Biochemist: The target is a DUF1508 domain-containing protein from Streptomycetaceae: MGDVLVGRGRCSAAQVGDGLYGWRLKALNGRVVGVSVPCYRTEEAALTACQALCLEGAVAIAEHARIAHVHQGVGWVWTVSLTAGRPLARSPRAYERYGTCRKSLGSFVALLEEVAA

The starting design is a 68-residue minibinder: GPPPHYFKVEFSSADAILDFVEDLKEDEPDKPEEIAELKRLAEQYKKTGDEEIMRQIDALTKRILFGQ

The two are predicted to dock like this:
Amino acid sequence: MGDVLVGRGRCSAAQVGDGLYGWRLKALNGRVVGVSVPCYRTEEAALTACQALCLEGAVAIAEHARIAHVHQGVGWVWTVSLTAGRPLARSPRAYERYGTCRKSLGSFVALLEEVAA
Amino acid sequence: GPPPHYFKVEFSSADAILDFVEDLKEDEPDKPEEIAELKRLAEQYKKTGDEEIMRQIDALTKRILFGQ
């Protein structure tokens, strides 16, 4: 089984604005487990960034994560960044409960560990 | 499996801390005294807005989640 092919099959690009793209990382069942923070000029750039993340693996980003409560009514979100402090990925949505957000972050990290194996 | 991943928890308001306390009762059932203290601090922060209390909340949160 080819790990590179599995990683590519889990990344997708989506339009996030006027001529701007982001990536989504999906679990095997199709659930989105994380999305890009940066915007990209093309679908290809977004996919390349997601595939690079999958190759770098969870170790590169798992040391630098935040779980934050954002405004009453938005909820809990997570972000991860590279050691330089620039956000790379975030939760696909906000969560009402801290525990759900923490588990969402855990699922993202676990998926990256599976792809790297 | 690999150990739990280190992260920082950030709060937008005192009410967010109180919601977090309720979640911790389910997620950290072995630490009732620390969770009760976190609730007391959150209530004090709600009344006063004292940023020294927020620093104590942050420190206690790290102890509850990571043993630090």

How does it sit?

Structural biologist: Its strand pairs with the target's, Lys8 and Glu10 making backbone hydrogen bonds to target Ala65, Ile67 and His69. Its first helix lies against target His69, Trp76, Arg97 and Tyr98. All structures and outcomes here come from computation rather than measurement.

Biochemist: Call the best design so far the parent. If built, would F20L beat it at binding?

Structural biologist: Probably not; it is predicted to fall far short. Binder Phe20, on the first helix, rests against target Trp76 and Tyr98. With leucine, no reliable bound arrangement emerges, suggesting that a phenyl ring fits these aromatic neighbours better.

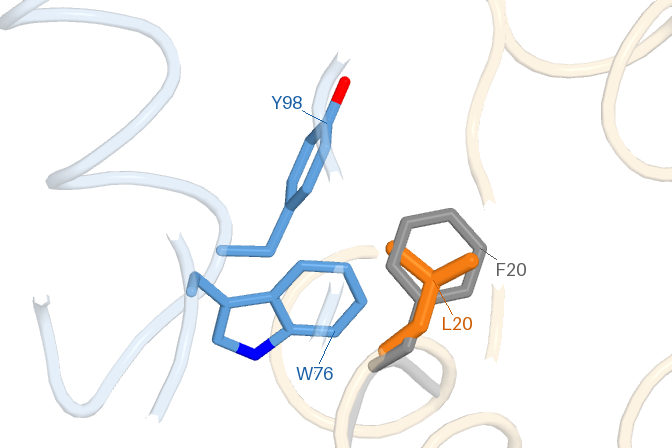
F20L beside target Trp76 and Tyr98, with the old side chain gray, the new orange and target residues blue. Only one of the repeated predictions is pictured each time, with dashes for its possible hydrogen bonds; the description keeps to bonds found in a majority of the models.

Biochemist: What should E10Q/D23A/E28M do to complex formation?

Structural biologist: It is predicted to stay about the same. Binder Gln10 trades a salt bridge to target Arg66 for a hydrogen bond. Ala23 loses the bridge to target Arg97 but still touches Tyr98, while binder position 28 has no lasting contact either way. Those bridges seem dispensable here.

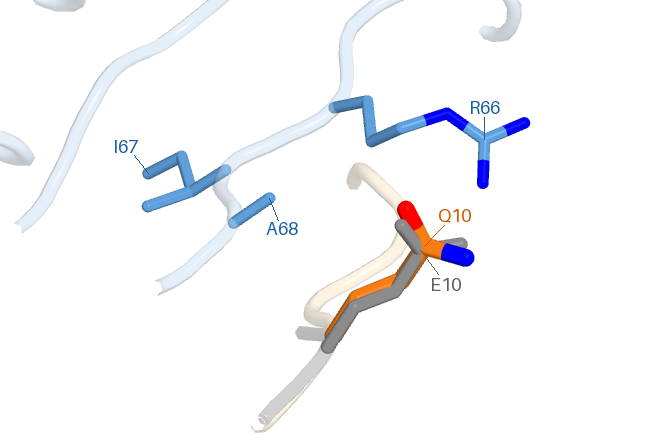
E10Q with target Arg66, Ile67 and Ala68.

Biochemist: Does K8P bind more tightly than the parent?

Structural biologist: No, far less tightly, by prediction. Binder Lys8 pairs through its backbone with target Ala65 and Ile67. Proline lacks an amide hydrogen and distorts strands, which probably explains why no convincing complex appears.

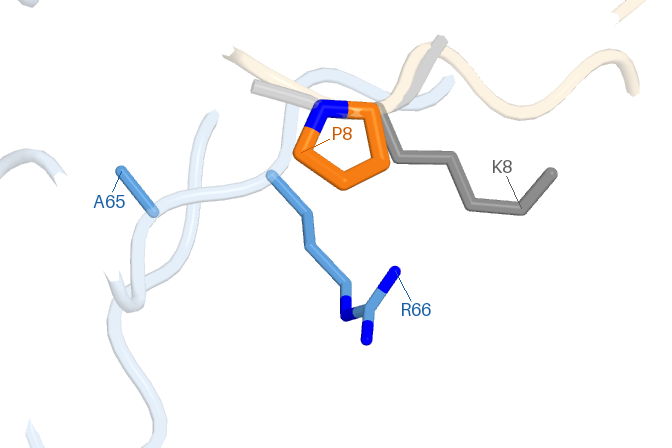
K8P with target Ala65 and Arg66.

Biochemist: Does A16R tend to improve or spoil binding?

Structural biologist: It is expected to spoil it badly. Ala16, on the binder's first helix, sits against target His69, and the variant cannot be placed reliably. Long, charged arginine may not fit there.

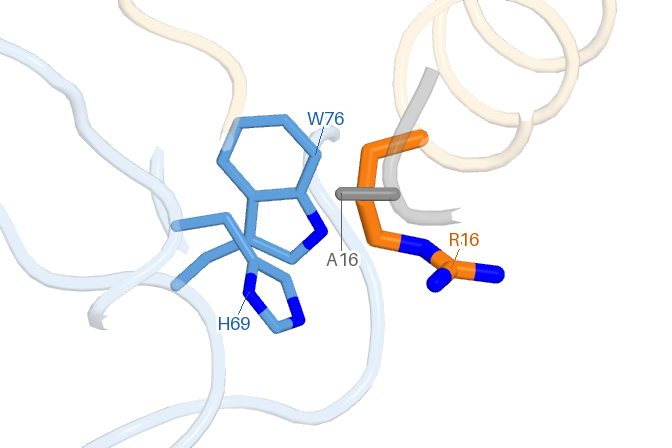
A16R with target His69 and Trp76.

Biochemist: Would V9A outdo the parent?

Structural biologist: Probably not; it is modelled as far worse. Binder strand residue Val9 touches target Trp76, and alanine leaves no dependable docking. Losing the branched side chain may cost both packing and strand stability.

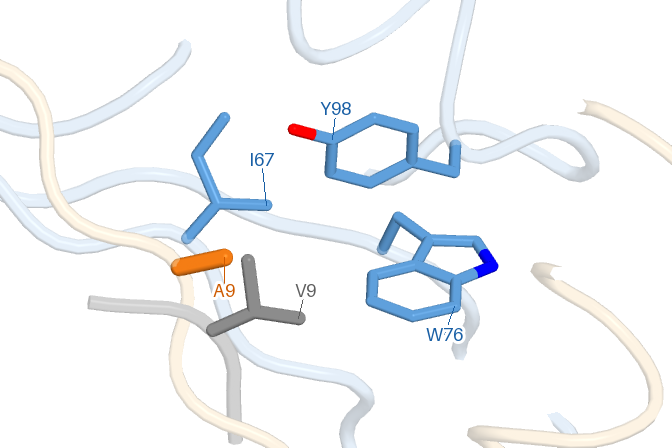
V9A with target Ile67, Trp76 and Tyr98.

Biochemist: Predict the effect of Q44E on complex formation.

Structural biologist: Essentially none is predicted. Position 44, on the binder's second helix, makes no persistent target contact with either side chain.

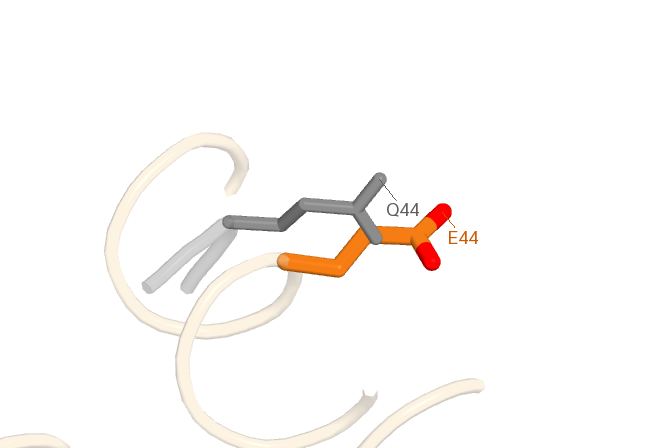
Q44E, with no target residue near enough to draw.

Biochemist: Does H5F bind more tightly?

Structural biologist: Yes, it is predicted to, and it becomes the parent. Binder loop residue His5 only grazes target Ala62, whereas phenylalanine nestles among Ile61, Ala62, Ala65, Leu105 and Val109. Covering that nonpolar target patch likely supplies the gain.

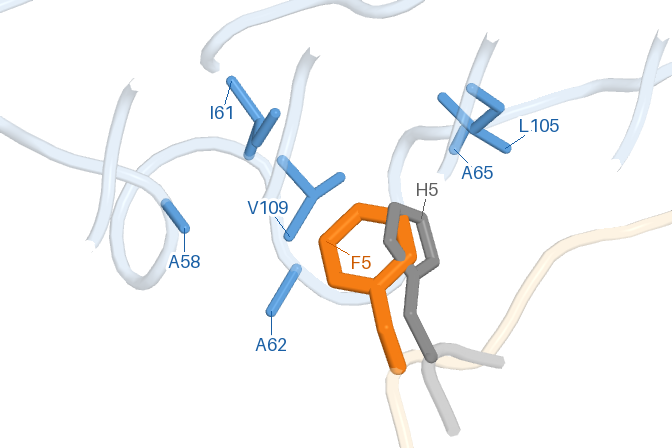
H5F with target Ile61, Ala62, Ala65, Leu105 and Val109.

Biochemist: Does the F7L substitution help or harm binding?

Structural biologist: It is expected to harm it greatly. Binder loop residue Phe7 spans target Ala65, Ile67, Tyr98, Arg102 and Leu105. Leucine touches the target's strand but loses its helix, so a flat ring may be needed to bridge them.

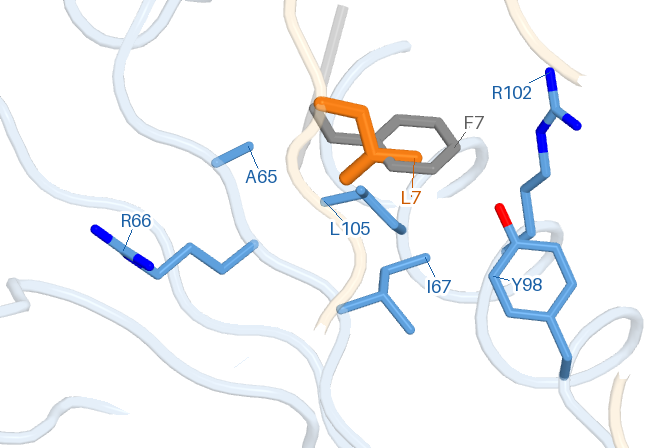
F7L with target Ala65, Ile67, Tyr98, Arg102 and Leu105.

Biochemist: If built, would E26M beat the parent?

Structural biologist: Probably not; they are predicted to be about even. Methionine removes the salt bridge from the binder's first helix at Glu26 to target Arg97. That pairing may be worth little in competition with water.

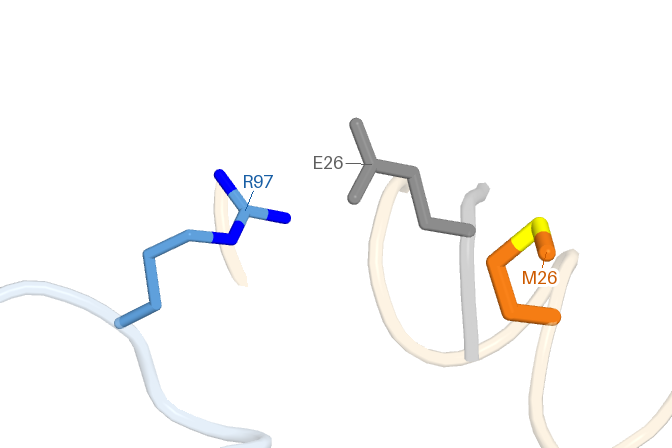
E26M with target Arg97.

Biochemist: How should F5D/F7M/D23E affect complex formation?

Structural biologist: It is predicted to be strongly disfavoured. Binder Asp5 abandons the nonpolar patch, and Met7 retains only target Ile67 and Arg102. Binder Glu23 stays against target Arg97 without the salt bridge. Lost aromatic packing is a plausible cause, though the substitutions come together.

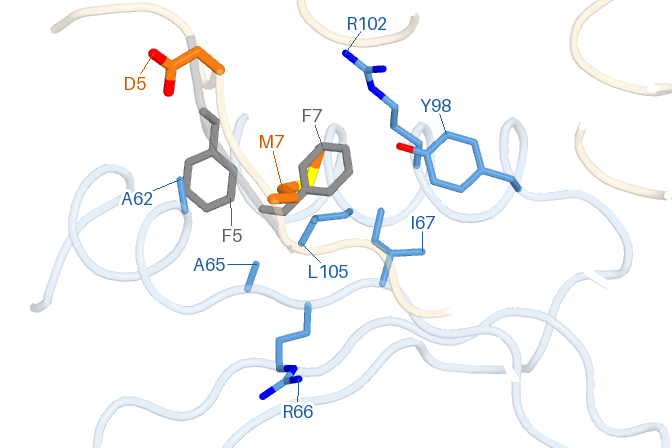
F5D/F7M with target Ala62, Ala65, Ile67, Arg102 and Leu105.

Biochemist: Does E10D/S12D/F20W hold the target more tightly?

Structural biologist: No, its computed binding is far weaker. Binder Asp10 keeps the bridge to target Arg66, Asp12 hydrogen-bonds to target His69 and His71, and Trp20 retains both aromatic partners. Binder Asp23 loses packing against target Arg97, but the contacts hardly explain so large a drop.

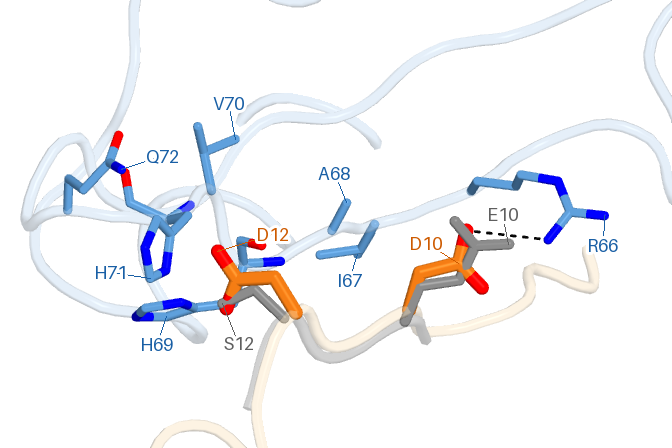
E10D/S12D with target Arg66, His69, Val70 and His71.

Biochemist: Does A16V tend to improve or spoil binding?

Structural biologist: It is predicted to improve it, and is carried forward. Binder Val16 keeps alanine's contact with target His69 and also reaches Trp76, although binder Phe20 loses that partner. A little extra nonpolar bulk seems to fill the space.

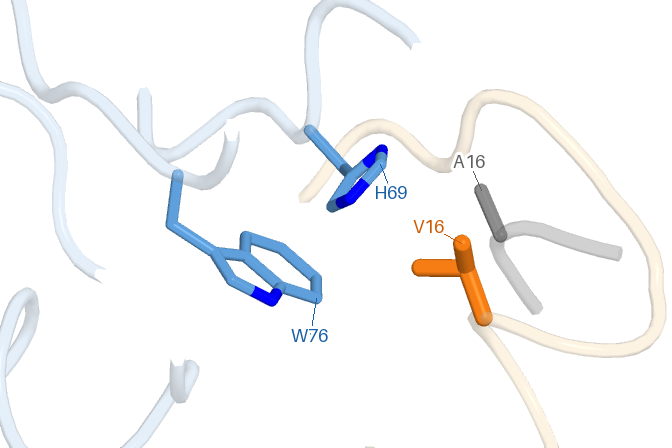
A16V with target His69 and Trp76.

Biochemist: Would F7H/S12Q/D19R beat this parent?

Structural biologist: Most likely, yes; predicted binding improves, and all three substitutions enter the parent. Binder His7 keeps phenylalanine's contacts and adds a hydrogen bond to target Tyr98. In the loop after the strand, Gln12 bonds to target His71 instead of His69. Binder helix position 19, previously unengaged, now lays arginine against target Trp76. This trial cannot apportion the credit.

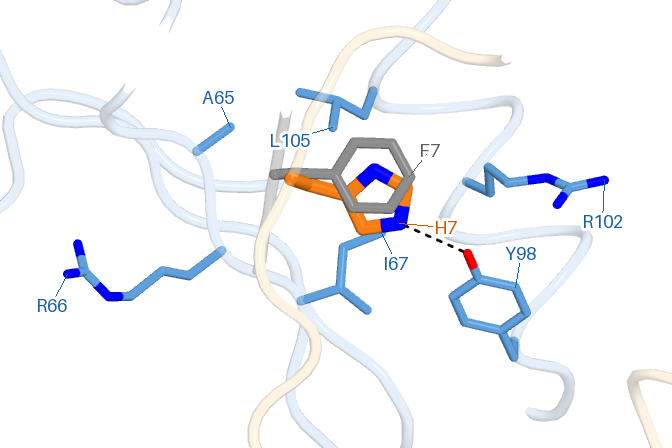
F7H with target Ala65, Ile67, Tyr98, Arg102 and Leu105.

Biochemist: Predict complex formation for Y6F/Q12M/E28R.

Structural biologist: It is predicted to be heavily disfavoured. Binder position 6 only brushes the target either way, and Met12 loses the hydrogen bond to target His71. The parent's loop residue Glu28 now forms a salt bridge with target Arg102; arginine removes it and might repel instead. Either loss could contribute.

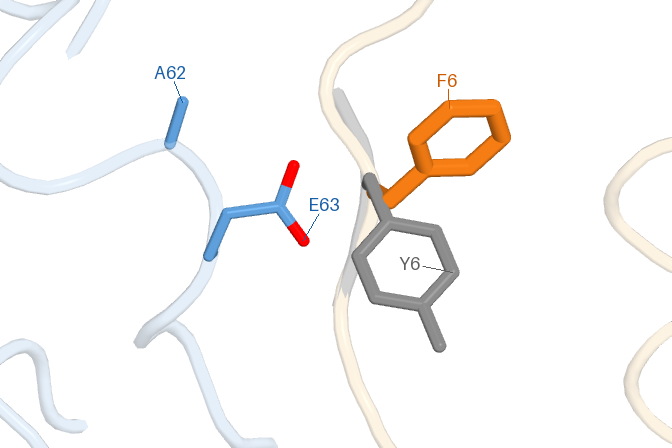
Y6F with target Ala62 and Glu63.

Biochemist: Does D23N bind more tightly?

Structural biologist: No, about as tightly, as modelled. Binder Asn23 preserves aspartate's packing and hydrogen bonds with target Arg97 and Tyr98, so the charge appears unnecessary.

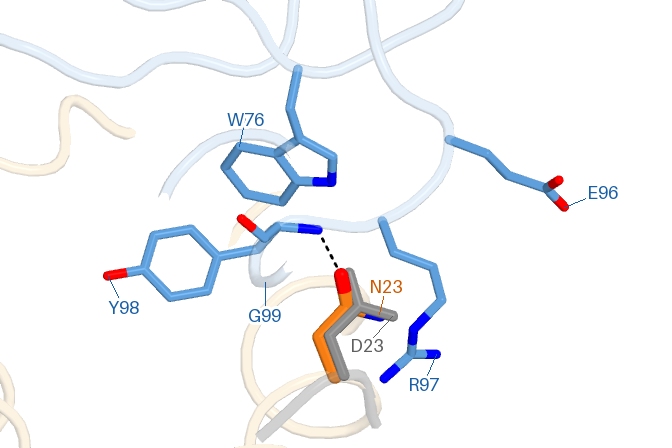
D23N with target Arg97, Tyr98 and Gly99.

Biochemist: Does E10R/F20L/D27N help or harm binding?

Structural biologist: It is expected to harm it severely, leaving no trustworthy complex. The parent's Glu10 and Asp27 form salt bridges with target Arg66 and Arg97. One charge is reversed and the other removed, but F20L is already damaging alone in the starting design, so their share is unclear.

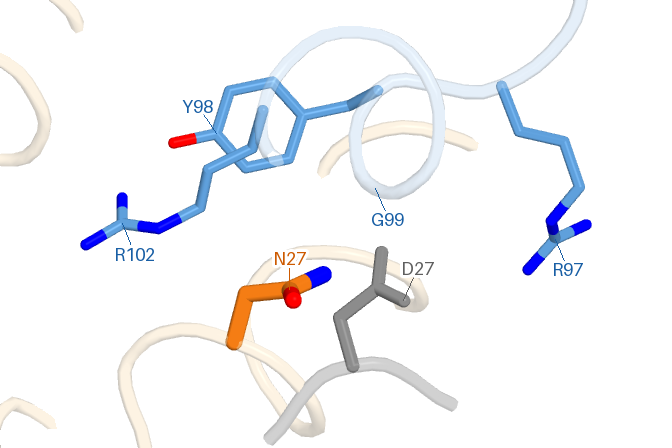
D27N with target Arg97, Gly99 and Arg102.

Biochemist: If built, would F5W/V9L/F20L surpass the parent?

Structural biologist: Probably not; it is predicted to fall far behind. Binder Trp5 loses target Ile61 and Ala65, while Leu9 presses more closely on target Ile67 and Tyr98. Binder Leu20 still touches both aromatic partners, yet remains a suspect alongside tryptophan's poorer coverage.

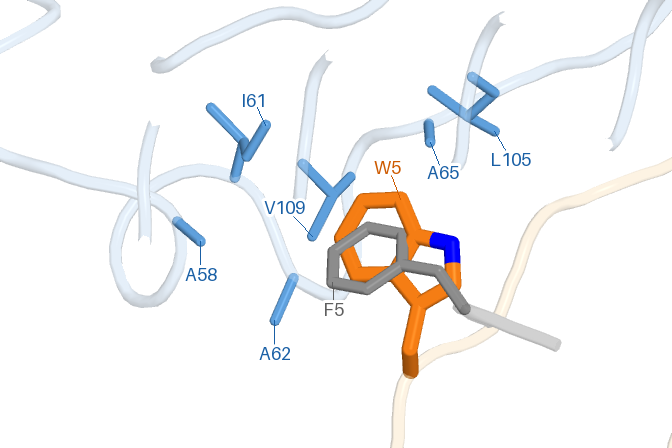
F5W with target Ile61, Ala62, Ala65, Leu105 and Val109.

Biochemist: What should Q12N/R19N/E28D do to complex formation?

Structural biologist: It is predicted to be disfavoured. Binder Asn12 bonds to target His69's backbone instead of His71, Asn19 exchanges packing on target Trp76 for a hydrogen bond, and Asp28 keeps the bridge to target Arg102. All three are shorter, so reach may matter.

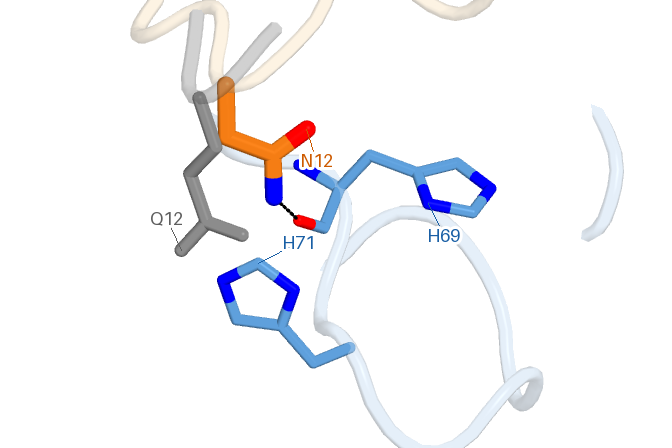
Q12N with target His69 and His71.

Biochemist: Which design is best overall?

Structural biologist: H5F/F7H/S12Q/A16V/D19R, with a confidently modelled interface and predicted binding far better than the start: GPPPFYHKVEFQSADVILRFVEDLKEDEPDKPEEIAELKRLAEQYKKTGDEEIMRQIDALTKRILFGQ

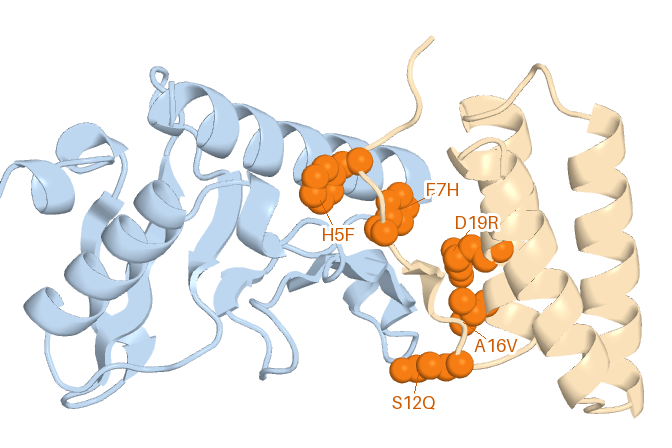
The final complex, target pale blue and binder pale orange, with side chains changed from the start as orange spheres.

Biochemist: What does this target want from a binder?

Structural biologist: The predictions favour a strand at binder positions 8 to 10, paired with the target's backbone and keeping valine at 9. Before it, they favour phenylalanine at 5 on the nonpolar patch and a ring at 7, histidine or phenylalanine, spanning the target's strand and helix. On the binder's first helix, compact Val16 and aromatic Phe20 suit the surface formed by target His69, Trp76 and Tyr98.

Binder Gln12, Arg19 and an acidic residue at 28 have support only from combined substitutions, while charge at 23 or 26 looks optional. The predictions argue against proline in the strand, alanine at 9, arginine at 16 and leucine at 7 or 20, and more tentatively against aspartate at 5 or tryptophan at 5 or 20.